# Designing a minibinder against phenylalanine--tRNA ligase subunit alpha

The target is phenylalanine--tRNA ligase subunit alpha from Hymenobacter, possibly a single domain of it.

Target sequence: MAEEAKERTLLQRVLDTLPRNHTVLKDAQQALAAKGTEVTRGALYEVIKGRSKKPELMEAILDAAEATKARTAALEARAQKLADQ

Starting binder sequence: SIEEDVRSVERDFDFFVLPNPVEEPEVAKDPDVLKALKEMRRDAREARRRLLRLGAGDEEYRRLLRRIDRLYDRIERAIRRLKRARREARAAQ

Modelled complex:
Amino acid sequence: MAEEAKERTLLQRVLDTLPRNHTVLKDAQQALAAKGTEVTRGALYEVIKGRSKKPELMEAILDAAEATKARTAALEARAQKLADQ
Amino acid sequence: SIEEDVRSVERDFDFFVLPNPVEEPEVAKDPDVLKALKEMRRDAREARRRLLRLGAGDEEYRRLLRRIDRLYDRIERAIRRLKRARREARAAQ
């Protein structure tokens, strides 16, 4: 019995580390549009699932994920500083 | 495991649907959006079927079953909203 692994891709695992309400797909789509690359939400989803290999889309997704992590960390640091005052 | 598969579908649904409504015309017209939602629905249904086959009646089993049913309902509502948006987009042509 060949159990096809339902393993999450690297990009899915990256997104799993973010707050549940993140907007990475929207952020990546907007960033790509600003550079003149129009993509659909579906096209980004296919890259995240590993069914499509498009480096520019992957880079935009990773950039958006990194920005989300940085914003979250900065907000936590601000909150900690205020709570300590 | 069944729980891991459910969590995977929940996470995919969350990042795909929660930040933006599927009713946006450009999203509704995207064939990959409906395809993705139907895939998630199928996965939730399969997880439910697997869980029922185990037949346990303890609290952990019931909690996971309720979790799957909630996930399925969320996906179904998204699909219905998407299909409505597609009908409205066609009527506006």

All structures and effects described here are computed predictions, not measurements.

## Around the binder's third helix

How does the binder edit E39Y affect the predicted bound state, taking the starting design as the baseline? It destabilises it. E39, in helix 3, forms a salt bridge with the target's R51. Tyrosine cannot supply that negative charge, which may explain the loss, but the variant's placement is too uncertain to show what the ring does.

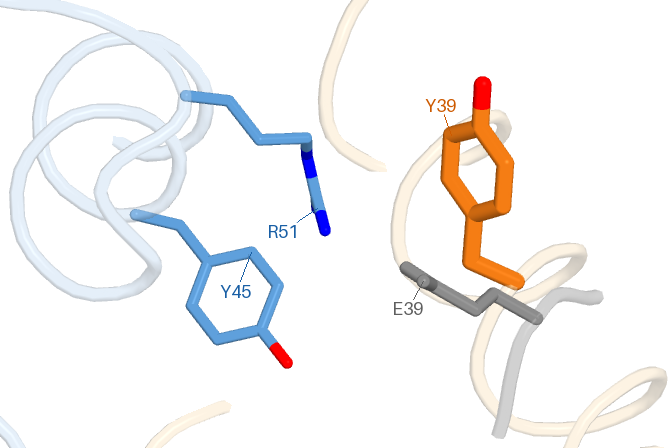
E39Y beside the target's Y45 and R51, with the old side chain in gray, the new one in orange and target residues in blue. Here and below, any dashes link polar atoms that lie close in one sampled model; the discussion ignores those that don't recur across predictions.

What is the expected binding outcome of V33H/E39R? It is likely impaired relative to the baseline. Position 33, also in helix 3, makes no lasting contact with either side chain. R39 finds a salt bridge with the target's E46, but it also sets a positive charge against R51, while the binder's F16 and V27 lose contacts with the target's R41. The new pairing apparently does not repay these costs.

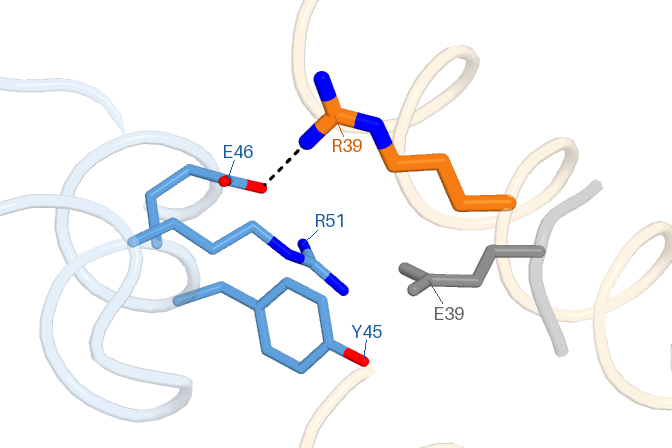
E39R with the target's Y45, E46 and R51.

Would the binder be predicted to bind better or worse after D5Q/V33N? Worse, apparently. D5, in helix 1, only grazes the target's K6, and V33 has no regular partner. The variant cannot be placed reliably, so contacts do not explain the result or say which edit matters.

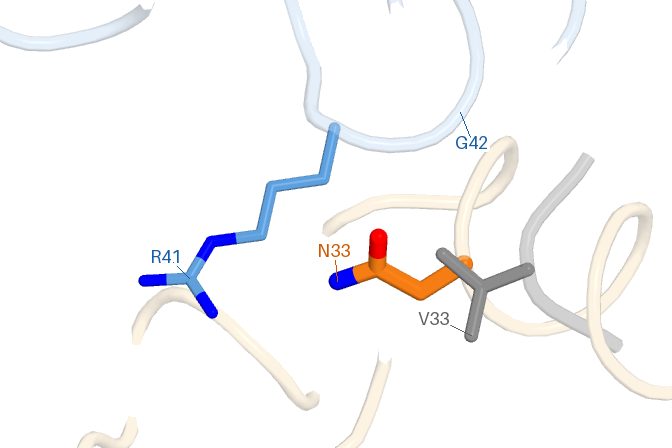
V33N with the target's R41 and G42.

Does the E46R variant gain or lose predicted affinity? Neither; it stays about the same. The binder's E46, in helix 3, pairs with the target's K6, and arginine gives up that salt bridge without finding another. This pairing seems to contribute little, as is common for charges exposed to water.

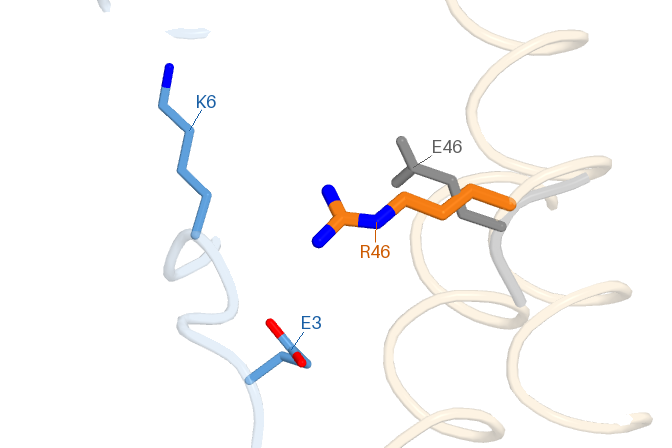
The binder's E46R with the target's E3 and K6.

Does L18V/E39Q/R50Q leave the modelled affinity intact? No, it drops, and the starting design remains the baseline. L18, in the loop after helix 1, and R50, in helix 3, lose only glancing contacts with the target's R20 and K6. Q39 keeps the shape of glutamate but loses its charge and the bridge to R51. That is a plausible cause, though the binder's D30 also loses a hydrogen bond to the target's T40, and no edit is isolated.

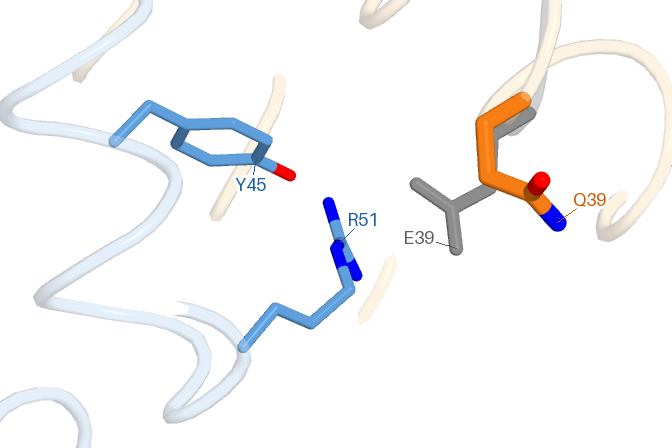
E39Q with the target's Y45 and R51.

## From the first helix to the loop at position 30

Could F16L/L18G weaken the predicted interaction? Unlikely; it should strengthen it, and this variant becomes the baseline. F16, at the end of helix 1, lies against the target's R41 and Y45 and makes a backbone hydrogen bond to R41. Leucine keeps only the Y45 contact, and G18 gives up a faint touch on R20. The binder's E26 gains a hydrogen bond to the target's Q29, while its F15 leaves the target's L25, Y45 and I48. A smaller side chain and a more flexible loop may let this segment settle more comfortably, but the contacts alone do not account for the gain.

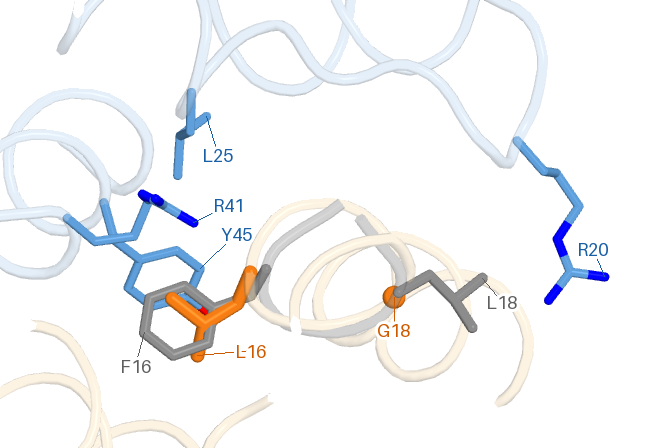
F16L/L18G with the target's R20, L25, R41 and Y45.

What does D30A do to the modelled bound state? It destabilises it greatly. The binder's D30, in the loop between helices 2 and 3, hydrogen bonds to the target's T40 and to the backbone of R41 and G42. A short carboxylate is well suited to capping the exposed amide groups at the start of a helix, as here. Alanine makes none of these bonds, which probably explains the large loss.

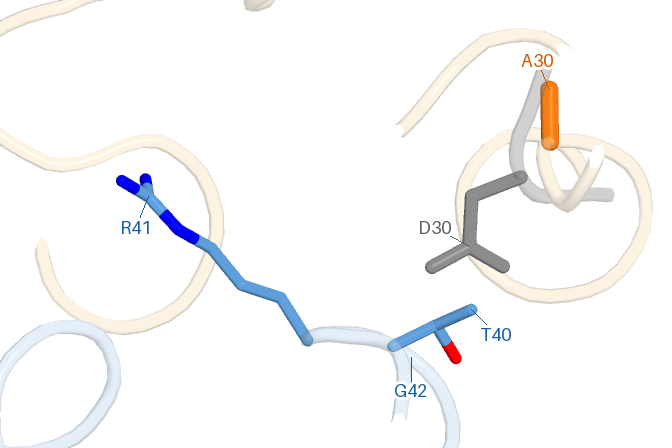
D30A with the target's T40, R41 and G42.

How is V27R expected to bind relative to the baseline? Binding is likely much impaired. V27, in helix 2, just brushes the target's R41. Arginine puts a second positive charge there, and the binder's P19 loses contact with the target's T23. Repulsion from R41 is the likely reason.

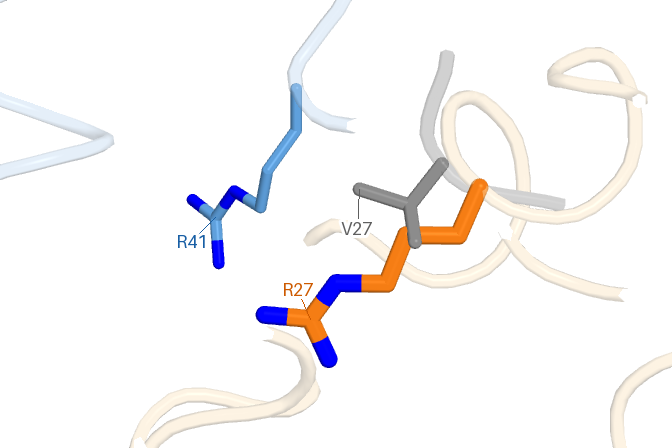
V27R with the target's R41.

Should the binder bind better or worse after E26I? Worse, by the prediction. E26, in helix 2, hydrogen bonds to the target's Q29, whereas isoleucine has no polar group and merely skims it. The position seems to need a side chain that can accept this bond.

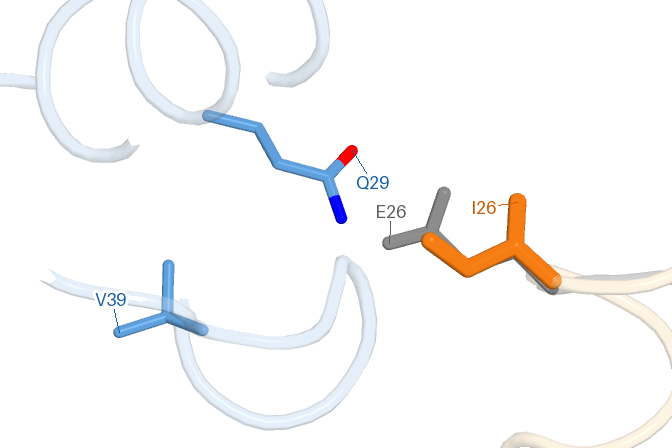
E26I with the target's Q29 and V39.

Does D12A/M40A gain or lose computed affinity? It loses a great deal. D12, in helix 1, bridges the target's R8 and K49, hydrogen bonds to Q12 and touches Y45. M40, in helix 3, also rests against Y45. The alanines lose nearly all of this, the binder shifts on the target, and its D14 parts from the target's R20. A charged network and a hydrophobic contact disappear together, so their shares of the loss are unknown.

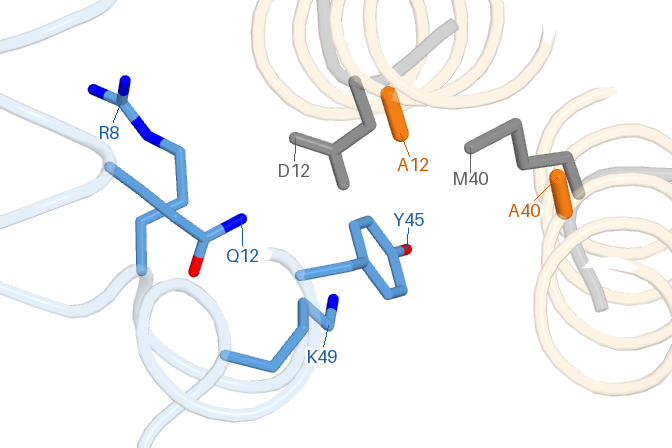
D12A/M40A with the target's R8, Q12, Y45 and K49.

Is the predicted affinity intact after D30E? No, it drops sharply. Glutamate keeps the charge and a hydrogen bond to the backbone of the target's R41, but loses the bonds to T40 and G42. It bonds instead to Q29, which the binder's E26 releases. Together with D30A, this suggests that the site needs the exact reach of aspartate, and that charge alone is insufficient.

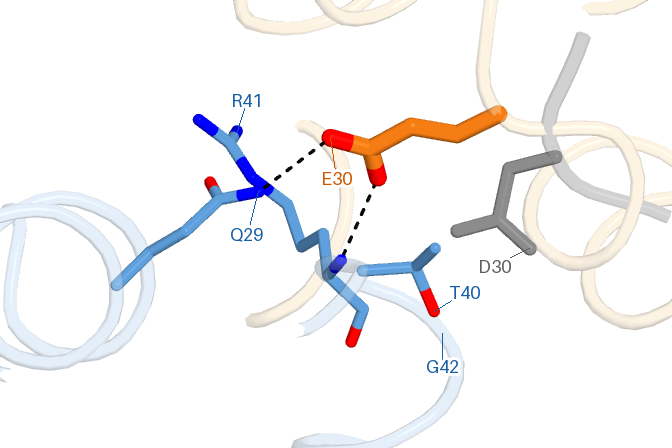
D30E with the target's Q29, T40, R41 and G42.

## The first helix, its loop and nearby charges

Could F15I weaken the modelled interaction? Unlikely; it should strengthen it, and F15I joins the baseline. The binder's F15, in helix 1, lies among the target's Q12, L15, D16 and H22, a mostly polar set. Isoleucine keeps L15 and reaches L25 and Y45 instead. The compact, branched side chain appears to fit this hydrophobic patch better than the ring does.

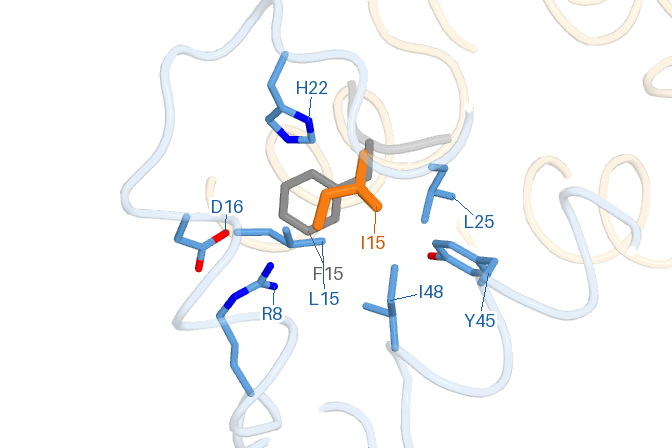
F15I with the target's R8, L15, D16, H22, L25, Y45 and I48.

How does E26R/E39D affect the predicted bound state? It destabilises it. R26 loses the hydrogen bond to the target's Q29, and D39, although still acidic, no longer reaches R51. The binder's L16, N20 and V27 gain contacts with the target's R41, apparently without making up the difference. Both losses agree with earlier variants at these positions, but they cannot be separated here.

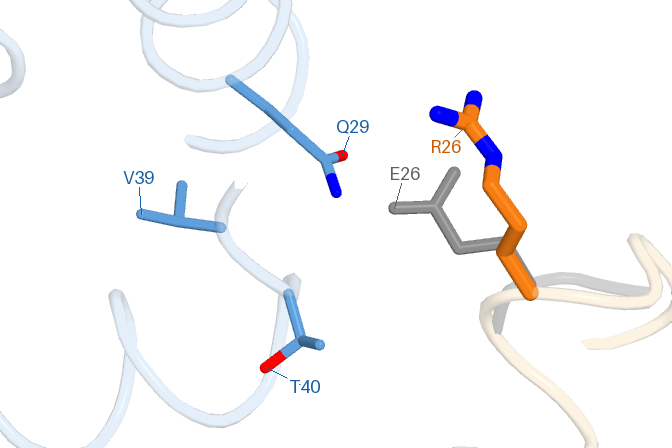
E26R with the target's Q29, V39 and T40.

What binding outcome is expected for L16F/N20K? It is likely much impaired relative to the baseline. The restored ring at 16 touches the target's R41, G42 and Y45, and its backbone again bonds to R41, but the binder's I15 loses Y45. In the loop, N20 lightly touches the target's K26 and R41, and lysine lies against R41. Crowding by the ring and a positive charge in basic surroundings could each contribute.

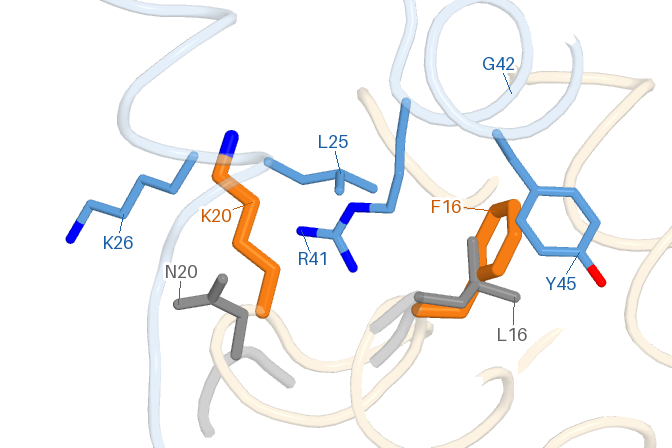
L16F/N20K with the target's L25, K26, R41, G42 and Y45.

Would L16T be predicted to bind better or worse? Far worse. Threonine makes a backbone hydrogen bond to the target's R41 but loses leucine's contact with Y45. The binder's I15 also leaves Y45, and its E26 releases Q29. Making position 16 smaller is therefore no advantage in itself: a short, polar side chain seems unable to cover the tyrosine as leucine does.

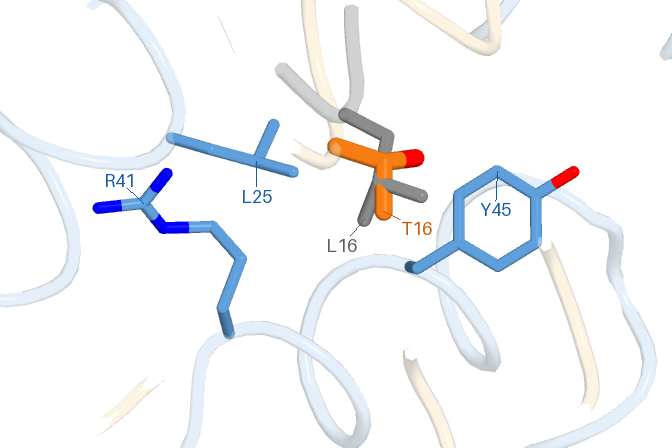
L16T with the target's L25, R41 and Y45.

Does S8G/L16Y/N20D gain or lose modelled affinity? It loses heavily. In helix 1, G8 keeps the backbone hydrogen bond to the target's R8 but loses the one made by serine's side chain, and glycine tends to weaken helices. Y16 spreads over R41, G42 and Y45 much as phenylalanine does, while D20 forms salt bridges with K26 and R41. Elsewhere the binder's I15 loses Y45 and its D30 loses the bond to T40. The ring is again a suspect, but the result cannot be assigned to any one edit.

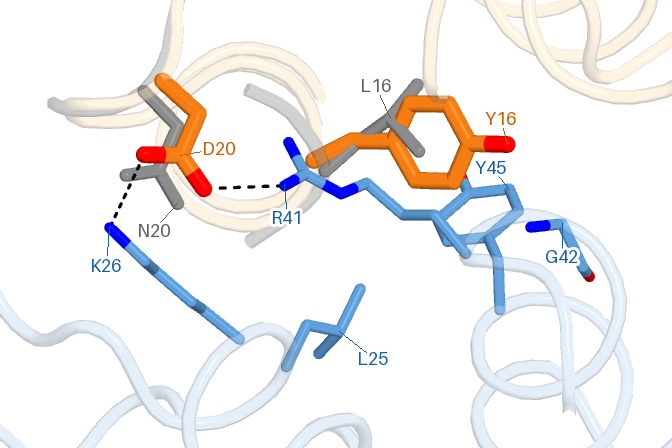
L16Y/N20D with the target's L25, K26, R41, G42 and Y45.

Does E10D leave the computed affinity intact? Yes, it is about the same, and the baseline is kept. E10, in helix 1, only skims the target's R20, whereas aspartate forms a salt bridge with it. The binder's D14 already pairs with that arginine, so a second partner may add little.

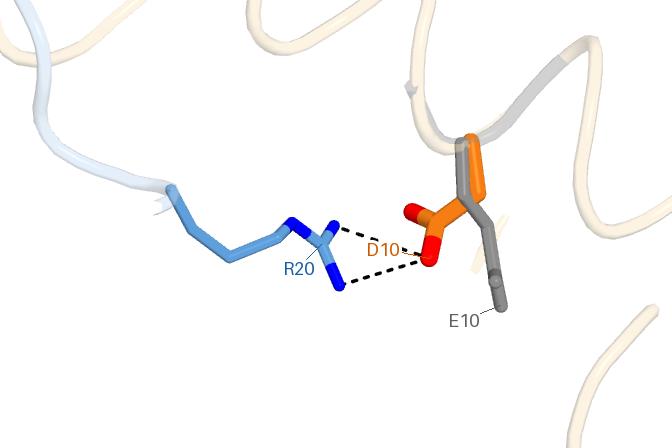
E10D with the target's R20.

Could I15N weaken the predicted interaction? Yes, it likely does. Asparagine still touches the target's L15 and gains a hydrogen bond to H22, but gives up L25 and Y45. The binder's R11 picks up hydrogen bonds to the target backbone, while its E26 loses Q29. The new polar bonds seem a poor exchange for hydrophobic contact at position 15.

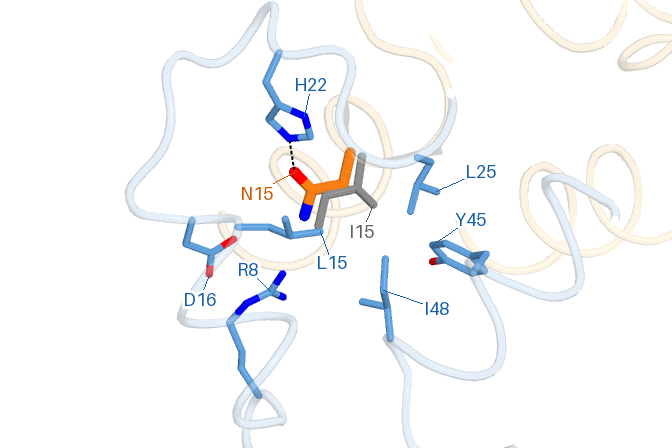
I15N with the target's R8, L15, D16, H22, L25, Y45 and I48.

What does V17T/P19G/N20D do to the modelled bound state? It stabilises it, and all three edits are kept. T17, at the end of helix 1, brushes the target's R41, where valine had no lasting contact. G19 gives up proline's closer contact with N21 and T23. D20 forms salt bridges with K26 and R41, and the backbones of the binder's G18 and D20 both hydrogen bond to R41, although its I15 loses Y45. A flexible loop may help present the acid to this basic pair. N20D also appears in the much poorer S8G/L16Y/N20D, so any benefit depends on its context, and the credit belongs to the combination.

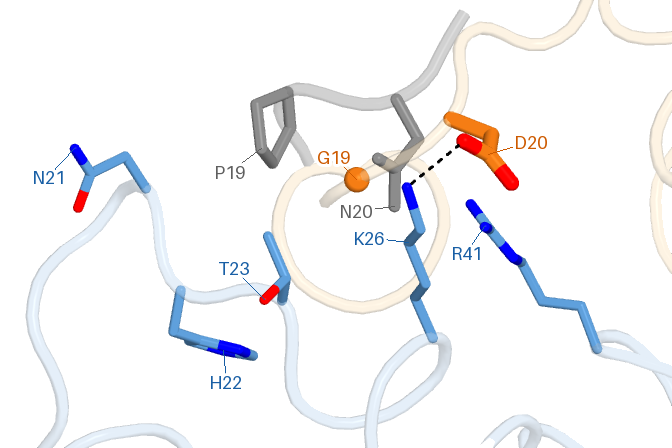
N20D and P19G with the target's N21, H22, T23, K26 and R41.

## What this target wants from a binder

The best design overall carries F15I/F16L/V17T/L18G/P19G/N20D. It is predicted to bind far better than the starting design, and its interface is modelled with confidence.

Final binder sequence: SIEEDVRSVERDFDILTGGDPVEEPEVAKDPDVLKALKEMRRDAREARRRLLRLGAGDEEYRRLLRRIDRLYDRIERAIRRLKRARREARAAQ

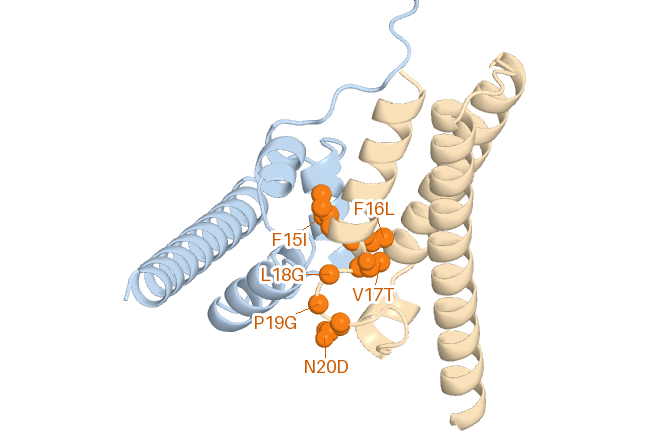
The whole final complex, with the target in pale blue, the binder in pale orange and the side chains that differ from the start as orange spheres.

The predictions favor a core of medium-sized aliphatic side chains. The binder's I15 sits against the target's L15 and L25, and its L16, A36 and M40 surround the target's Y45. Both phenylalanine and asparagine do less well at 15. At 16, threonine fares badly, as do the variants that bring back an aromatic ring.

Around this core, the predictions favor acids of the right length. Aspartate at 30 is the clearest case, capping the target's T40 to G42 where neither alanine nor glutamate will serve. The binder's E39 reaches R51 and its E26 bonds to Q29, and every variant replacing either does worse. Its D12 ties together the target's R8, Q12 and K49, though it is tested only alongside M40. D20 meets K26 and R41 from a loop with glycines at 18 and 19.

The predictions disfavor positive charge near the target's R41 or R51, and the removal of D12 and M40 together. They also caution against adding contacts for their own sake: gaining a salt bridge at binder position 10 or losing one at 46 makes little difference to the expected binding.